Interface mutations in a minibinder against signal peptidase II

The starting design is an 82-residue minibinder whose three helices lie against signal peptidase II from Noviherbaspirillum. The structures and binding effects described here, however plausible, are computed rather than measured.

Target: MTPSNQAARKLAVAVAFIVFTIDIATKEAIFQNFALRESIPITSFFNVGHWLNPGAAFSFLSDAGGWQRYFFSALAFAIITWLSTEILFNDSLTKTLRFSFALIVGGAAGNLYDRIVGGAVIDWINLHWAGWHWPVFNLADCAIVAGAITLASAQVPNPPGNKQSAVQNRAR

Starting design: GHFLLHAIYALFFDEKSAHVSDREQLIIQLDYIRRRKRIAKRLLRFLDETGGGDDPAIRAFLEARLKNLERKEAKTIKELAA

Predicted structure:
Amino acid sequence: MTPSNQAARKLAVAVAFIVFTIDIATKEAIFQNFALRESIPITSFFNVGHWLNPGAAFSFLSDAGGWQRYFFSALAFAIITWLSTEILFNDSLTKTLRFSFALIVGGAAGNLYDRIVGGAVIDWINLHWAGWHWPVFNLADCAIVAGAITLASAQVPNPPGNKQSAVQNRAR
Amino acid sequence: GHFLLHAIYALFFDEKSAHVSDREQLIIQLDYIRRRKRIAKRLLRFLDETGGGDDPAIRAFLEARLKNLERKEAKTIKELAA
């Protein structure tokens, strides 16, 4: 492991932790300070409020789809585990991909934490324009989307021309 | 590489596609509060079992959180009954 890879790995772990921590902190502030469906305008296009997103968990209450909840939780856990392994142990991962994975891990972990602890996810951001309202979301969702966009951008092939700087894993 | 993007899409958009009524929101909130109450009660029990109750500040914090959750639960039950 080169010093450059070690620094990138540490930064990615820090990013994931910071995203997770801020997401949980904002959700707690909303839960404590806003009644369900209470909202306040911050600007002409941005409201802050308190909404609960049950996802697939609510389908469980209305029919025999209880295993859908477990399936999506397992999928989230699998994605978090896989990307965390890539961040920690894949020495070939670029800095951009590590950053993308860190954002997704932090955000996905924030939503998974809230779903485990409370059975649903707190959403608190409402964007709207000219009477049209975007679906509500939270910081974890922002991190996941930003990470996905970064990941998609990194799928463009790099041109040849990188100088190979070989750090040999063998002595000498 | 596109498999990961599809998995992220499924995770994100499936969670946002649910349509719920006002009454269904209250039922979801009640379950949310009750799950958090269970956690607070488990932490209090853990303090009793490990002798952590010797720190009255931690116990007082957890008891205050539990009382706040009980208040939120009662309000939610009242709204469901209306």
């Amino acid at each position: 492991m080169t010093p450059s890879n070690q620094a990138a790995r540490k930064l990615a772990v820090a990013v994931a932790f910071i995203v997770f921590t801020i997401d949980i902190a904002t959700k707690e502030a909303i839960f404590q300070n806003f009644a369900l469906r209470e909202s306040i305008p911050i600007t002409s296009f941005f409201n802050v409020g308190h909404w609960l997103n049950p996802g697939a968990a609510f389908s469980f209450l209305s029919d025999a789809g209880g295993w859908q909840r477990y399936f999506f939780s397992a999928l989230a856990f699998a994605i978090i585990t896989w990307l965390s392994t890539e961040i920690l142990f894949n020495d070939s991962l670029t800095k951009t991909l590590r950053f993308s994975f860190a954002l997704i891990v932090g955000g996905a972990a924030g939503n998974l934490y809230d779903r485990i602890v409370g059975g649903a996810v707190i959403d608190w951001i409402n964007l709207h324009w000219a009477g049209w309202h975007w679906p509500v979301f939270n910081l974890a969702d922002c991190a996941i989307v930003a990470g996905a966009i970064t990941l998609a951008s990194a799928q463009v092939p790099n041109p040849p021309g990188n100088k190979q700087s070989a750090v040999q894993n063998r002595a000498r | 590489g596109h498999f990961l993007l599809h998995a992220i899409y499924a995770l994100f958009f499936d969670e946002k596609s649910a349509h719920v009524s006002d009454r269904e929101q209250l039922i979801i909130q009640l379950d949310y509060i009750r799950r958090r109450k269970r956690i607070a009660k488990r932490l209090l029990r853990f303090l009793d079992e490990t002798g952590g109750g010797d720190d009255p500040a931690i116990r007082a914090f957890l008891e205050a959180r539990l009382k706040n959750l009980e208040r939120k639960e009662a309000k939610t039950i009242k709204e469901l009954a209306a």

Helix 1 runs along a hydrophobic surface and reaches target Arg115, Asp123 and Asp141. A loop passes target Pro54 and Phe58, and helices 2 and 3 meet around target Phe31.

The first step is L11Q/E24D/R35Y. Binder Leu11 touches target Ala76 and Ile79, binder Glu24 meets target Phe58, and binder Arg35 lies on target Gly118 and Gly119, near Arg69. The mutations are predicted to be highly detrimental to binding. Gln11 hydrogen-bonds to the backbone of target Phe72, Asp24 disengages, and Tyr35 covers target Ile116 to Gly118. A polar amide on a hydrophobic surface may be part of the cost.

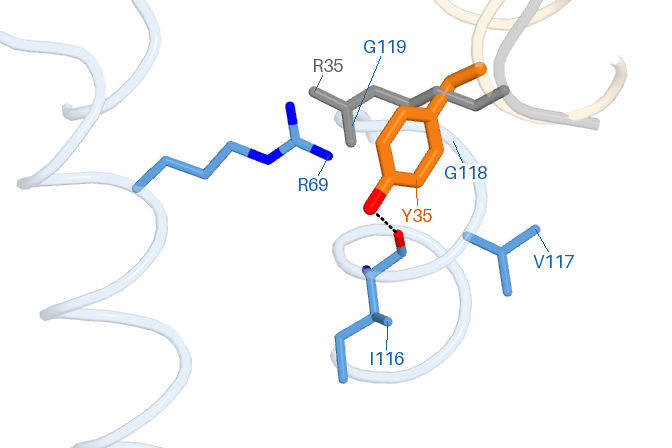
R35Y near target Arg69, Val117 and Gly118, with the old side chain gray, the new one orange and target residues blue. The close-ups each come from a single predicted structure, whose polar contacts are dashed; the text counts only contacts that most of the models share.

In I8Y/S17A/I39V, binder Ile8 and Ile39 start against target Ile104 and Val117, respectively, while binder Ser17 has no lasting contact. The variant is computed to bind more strongly than the start and is carried forward. Tyr8 spans target Phe72, Leu75, Ala76, Ile79 and Ile144, and binder Tyr9 now engages that Ile144 too. Ala17 stays free and Val39 keeps its partner, so the larger ring is the likeliest contributor, although it is not tested alone.

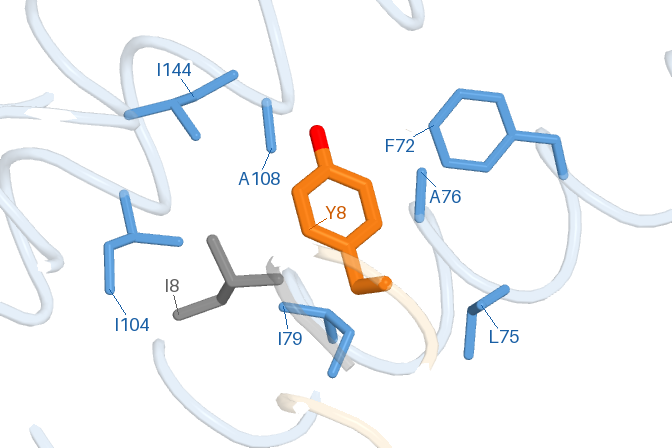
I8Y among target Phe72, Leu75, Ile79, Ile104 and Ile144.

L5F/V20Y/Y32F alters Leu5, on target Ile79; Val20, grazing target Pro54; and Tyr32, hydrogen-bonded to target Asp114. Carrying these, the design is expected to be a weaker binder than the best design so far. Phe5 reaches target Trp82, Leu83 and Leu151, and Tyr20 covers target Pro54 and Phe58. Phe32 keeps most of its packing but lacks the hydroxyl, whose lost bond may outweigh any gains.

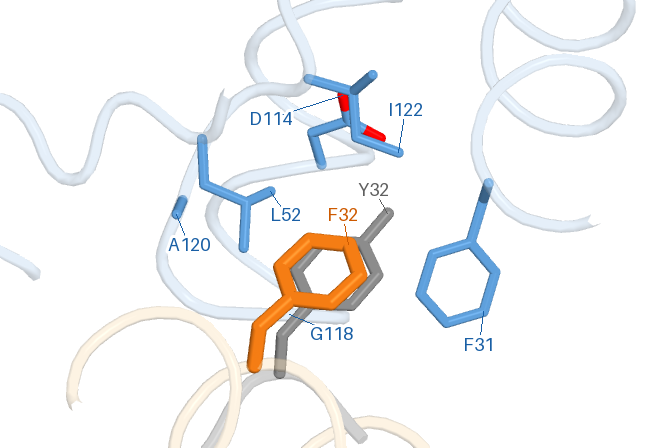
Y32F beside target Phe31, Leu52 and Asp114.

L11M/V20Y/Q29N changes the loosely placed Val20 along with Leu11, now on target Phe71 and Phe72, and Gln29, on target Leu36 and Leu52. In the modelled complex the change is affinity-enhancing, and it becomes the best design so far. Met11 and Asn29 keep the same partners. Tyr20 lies against target Pro54 and Phe58 and hydrogen-bonds to the Gly55 backbone, plausibly anchoring the loop, though it does not rescue the previous combination.

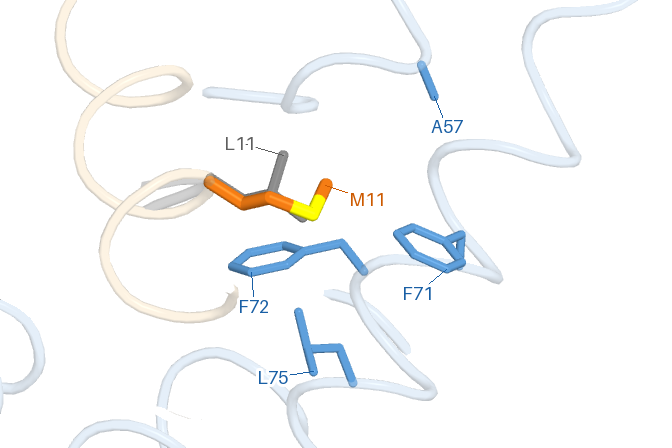
L11M beside target Phe71, Phe72 and Leu75.

A7I/Y20F/Y32L replaces Ala7, which skims target Leu75, and the tyrosines bonded to target Gly55 and Asp114. The computed outcome is strongly negative for binding. Ile7 meets target Leu75, but both tyrosine hydrogen bonds disappear, and Leu32 retains only target Phe31 and Gly118. Leucine probably underfills the aromatic site.

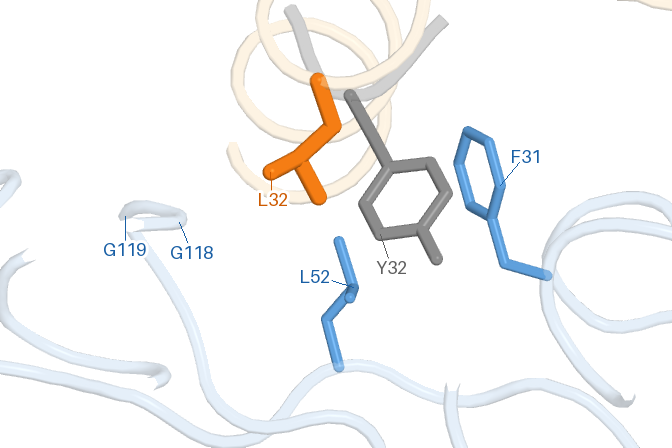
Y32L near target Phe31, Leu52 and Gly118, with the old binder overlaid on the new pose.

H2S/K16Y/K75Y replaces Lys16, salt-bridged to target Asp123 and Asp141, and two residues that only brush target Trp82 and Ala35. Applied to this binder, it is predicted to impair binding. Tyr16 turns to target Trp134, Pro135 and Phe137, where packing and hydrogen bonds apparently fail to replace the charge pairing.

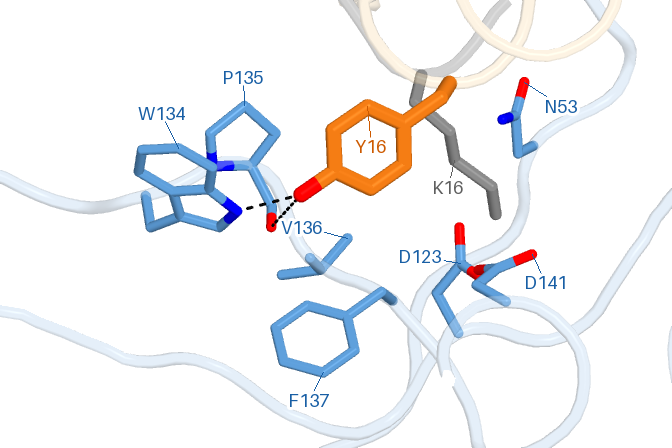
K16Y among target Asp123, Trp134, Pro135 and Asp141.

K16E/R35L/K72R alters the same bridging lysine, Arg35 near target Arg69, and Lys72, bonded to the backbone of target Phe31. The variant is modelled to bind far less strongly than the best design so far. Leu35 rests on target Val117 and Gly118, and Arg72 keeps the backbone bond. Glu16 faces target Asp123, turning attraction into repulsion, which is the most likely penalty.

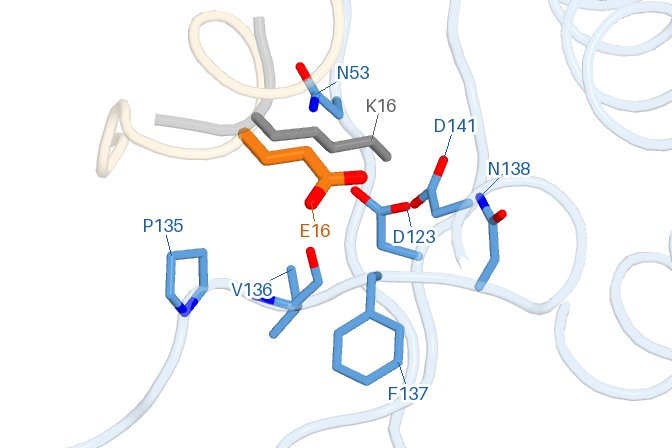
K16E near target Asp123 and Asp141.

In Y9D/Y20E/E24D, binder Tyr9 starts on target Ile144 and Ala148, while binder Tyr20 and Glu24 share target Phe58. The result is predicted to be a weaker binder. None of the new carboxylates holds a stable contact, and the pose shifts. Small charged groups seem poorly suited to these largely nonpolar patches.

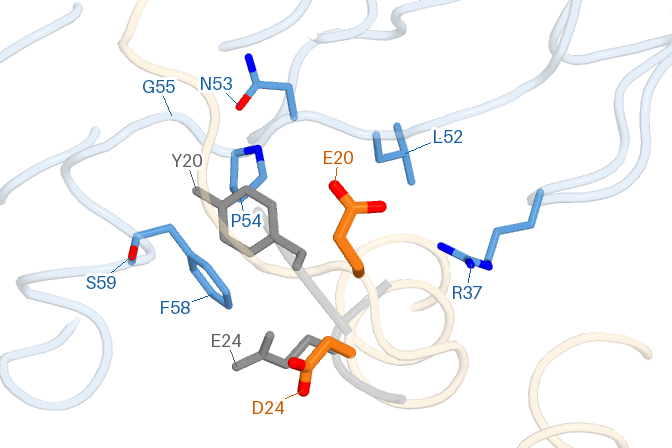
Y20E and E24D near target Pro54, Gly55 and Phe58.

L5A/E15D/I27A shortens Leu5, on target Ile79 and Trp82; Glu15, which engages target Asn53, Gly55, Phe72 and Arg115; and the binder's noncontacting Ile27. The modelled change is affinity-reducing. Asp15 keeps the salt bridge to target Arg115 but loses Asn53 and Phe72, and Ala5 scarcely reaches target Leu151. Side-chain length may therefore matter as well as charge.

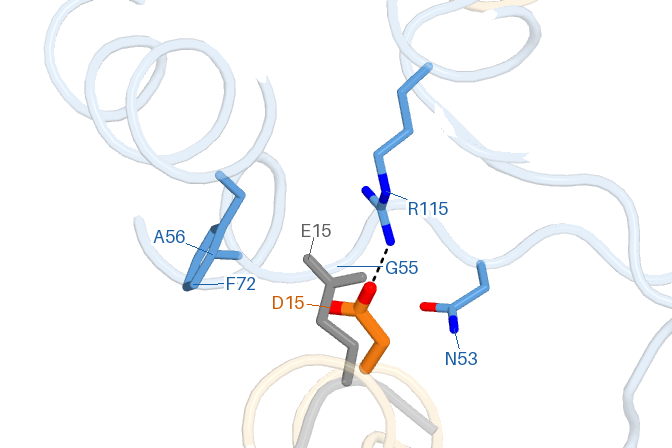
E15D beside target Asn53, Phe72 and Arg115.

E15W/K16R/R36Q changes residues salt-bridged to target Arg115, the Asp123 and Asp141 pair, and Glu28, respectively. The computed effect on binding is sharply negative. All these bridges vanish as the binder repositions, with Trp15 settling on target Pro135. Even Arg16, still positive, finds no steady partner, suggesting that the charge network depends on precise placement.

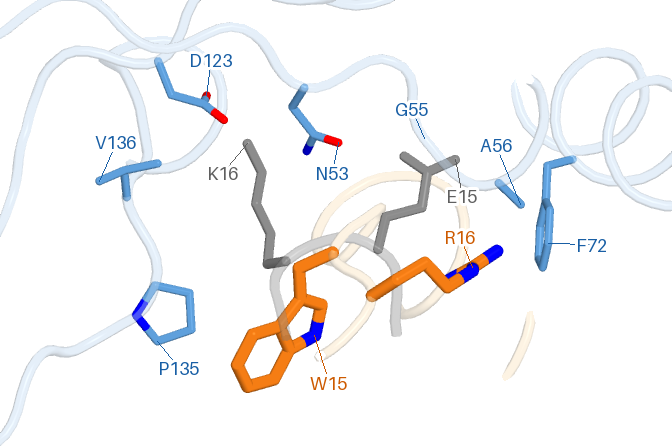
E15W and K16R near target Asn53, Asp123 and Pro135.

Y8I/Y9H/R35N replaces the tyrosines that share target Ile144, plus the arginine near target Arg69. It is predicted to be detrimental to binding. Asn35 hydrogen-bonds to target Arg69 and the Gly118 backbone, but Ile8 returns to target Ile104 and His9 disengages. Lost aromatic packing probably outweighs relief of the like-charge contact.

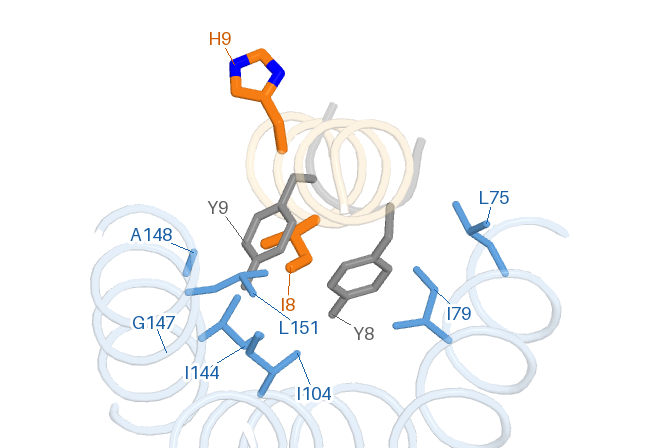
Y8I and Y9H near target Ile79, Ile104, Ile144 and Ala148.

M11E/F12W/K72R alters Met11, on target Phe71 and Phe72; binder Phe12, on target Asp141, Ile144 and Val145; and binder Lys72, on target Phe31 and Gln32. The variant is expected to bind less strongly. Most contacts persist and Trp12 adds a hydrogen bond to target Asp141, so contacts alone do not explain this. Desolvating Glu11 against aromatic rings is one possible cost.

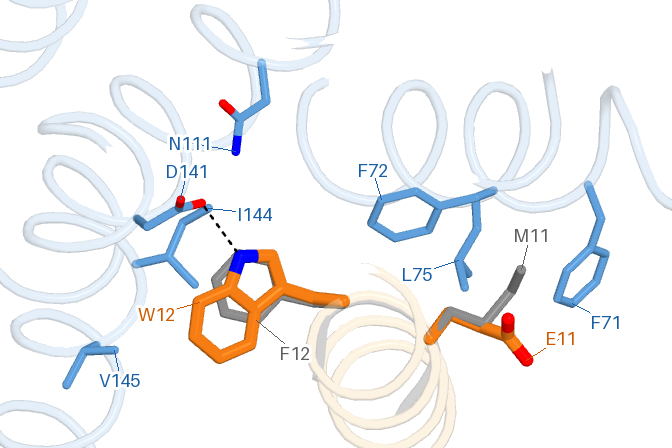
F12W and M11E beside target Phe71, Phe72 and Asp141.

K16G/Y32F/R35N revisits the lysine between target Asp123 and Asp141, the tyrosine at target Asp114 and the arginine on target Gly118. Carrying it, the binder is predicted to be weaker. Asn35 bonds to the backbone of target Gly118, but that seems insufficient to offset the polar interactions lost with these aspartates.

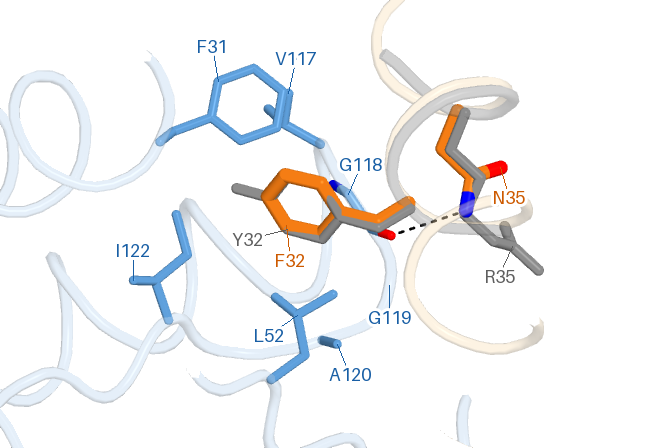
Y32F and R35N near target Phe31, Leu52 and Gly118.

L5I/D31E/N68V changes Leu5, on target Ile79 and Trp82; binder Asp31, grazing target Gly118; and binder Asn68, hydrogen-bonded to target Gln32. In the modelled complex it reduces affinity. Ile5 trades target Ile79 for Leu151, Glu31 remains peripheral, and Val68 loses the hydrogen bond. Either the repacking or the missing bond could be responsible.

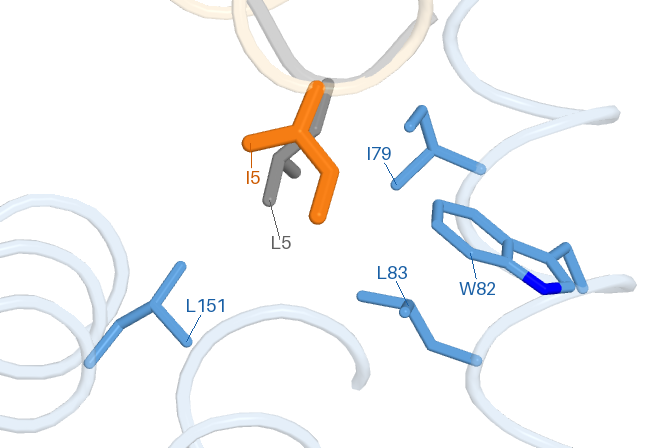
L5I among target Ile79, Trp82 and Leu151.

H2V/Y8M/L26W replaces His2, skimming target Trp82; Tyr8, wedged between target Phe72, Ile79 and Ile144; and binder Leu26, on target Leu36. The computed outcome is strongly negative for binding. Val2 stays marginal and Trp26 keeps its partner, but Met8 touches only target Ile104, and binder Tyr9 loses its bond to the target backbone. The ring at position 8 may help seat its neighbours.

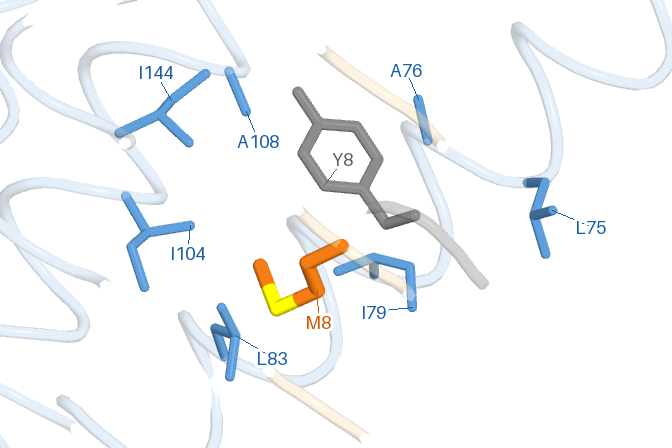
Y8M among target Leu75, Ile79, Ile104 and Ile144.

N29W/R35I/R65N alters Asn29, on target Leu36 and Leu52; binder Arg35, on target Gly118 and Gly119; and binder Arg65, salt-bridged to target Glu28. It is predicted to harm binding severely. Trp29 adds target Phe31 and His50, but the bridge is gone and binder Gln25 loses its bond to the target Leu52 backbone. The bulky indole may displace nearby contacts.

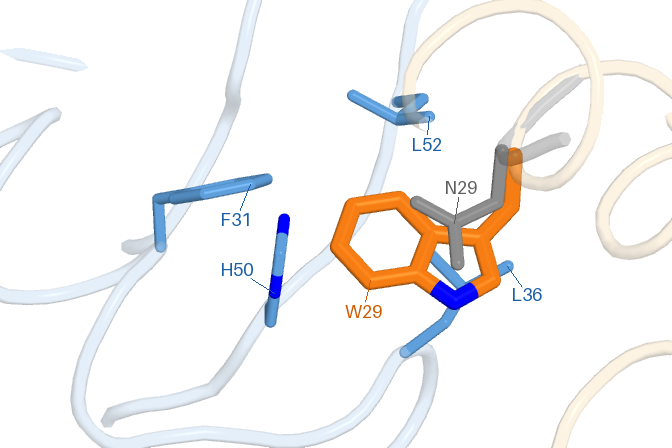
N29W among target Phe31, Leu36, His50 and Leu52.

Y20T/D22W/Q25L replaces Tyr20 and Gln25, bonded to the target backbone at Gly55 and Leu52, and binder Asp22, salt-bridged to target Arg37. The variant is computed to bind less strongly. Thr20 keeps only target Pro54, Trp22 lies on target Leu36 and Arg37, and Leu25 makes only glancing contacts. The added bulk apparently cannot replace the polar links.

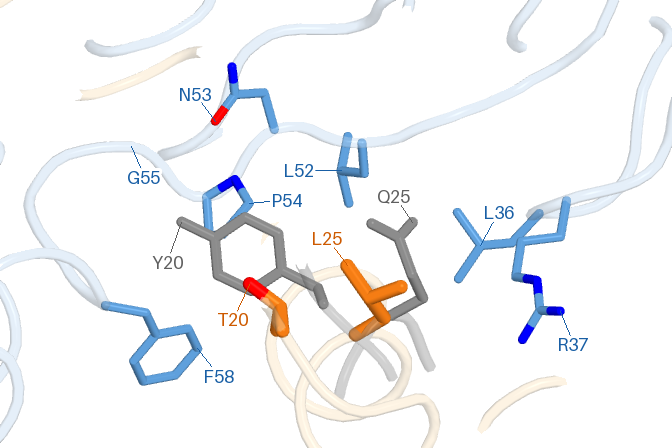
Y20T and Q25L near target Leu52, Pro54, Gly55 and Phe58.

L5W/F12W/L69F enlarges Leu5, on target Ile79 and Trp82; binder Phe12, on target Asp141, Ile144 and Val145; and binder Leu69, on target Phe31. The result is expected to be a weaker binder. Trp5 exchanges target Ile79 for Ile104 and Leu151, binder Trp12 again bonds to target Asp141, and Phe69 keeps its partner. The cause is unclear, though in both Trp12 variants binder Phe13 leaves target Val145, hinting at crowding.

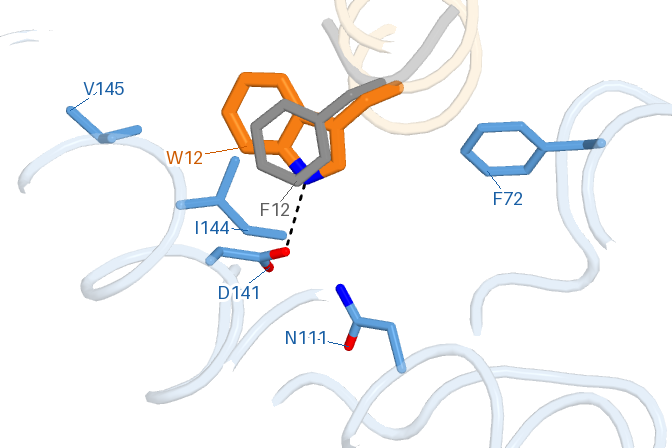
F12W beside target Asp141, Ile144 and Val145.

The best design overall combines I8Y/S17A/I39V with L11M/V20Y/Q29N. It is predicted to bind far better than the start, and its interface is modelled with confidence.

Final design: GHFLLHAYYAMFFDEKAAHYSDREQLIINLDYIRRRKRVAKRLLRFLDETGGGDDPAIRAFLEARLKNLERKEAKTIKELAA

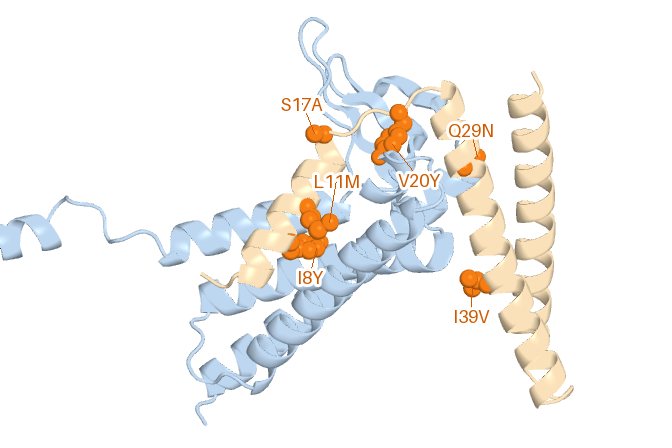
The final complex, with the target pale blue, the binder pale orange and side chains that differ from the start as orange spheres.

Because mutations come in groups, preferences at single positions remain inferences. On helix 1, the predictions favor tyrosines at binder positions 8 and 9, against the hydrophobic surface around target Ile79 and Ile144, supported by binder Leu5, Met11 and Phe12. They also favor tyrosines at binder positions 20 and 32, where the rings pack and the side chains can hydrogen-bond to target Gly55 and Asp114.

The favored charge pattern pairs binder Glu15 with target Arg115, binder Lys16 with target Asp123 and Asp141, binder Asp22 with target Arg37, and binder Arg36 and Arg65 with target Glu28. Amides at binder positions 25 and 68 add hydrogen bonds. The predictions disfavor breaking these pairs, shrinking the anchoring rings, placing carboxylates on the nonpolar patches, and adding tryptophan bulk where a smaller side chain already fits.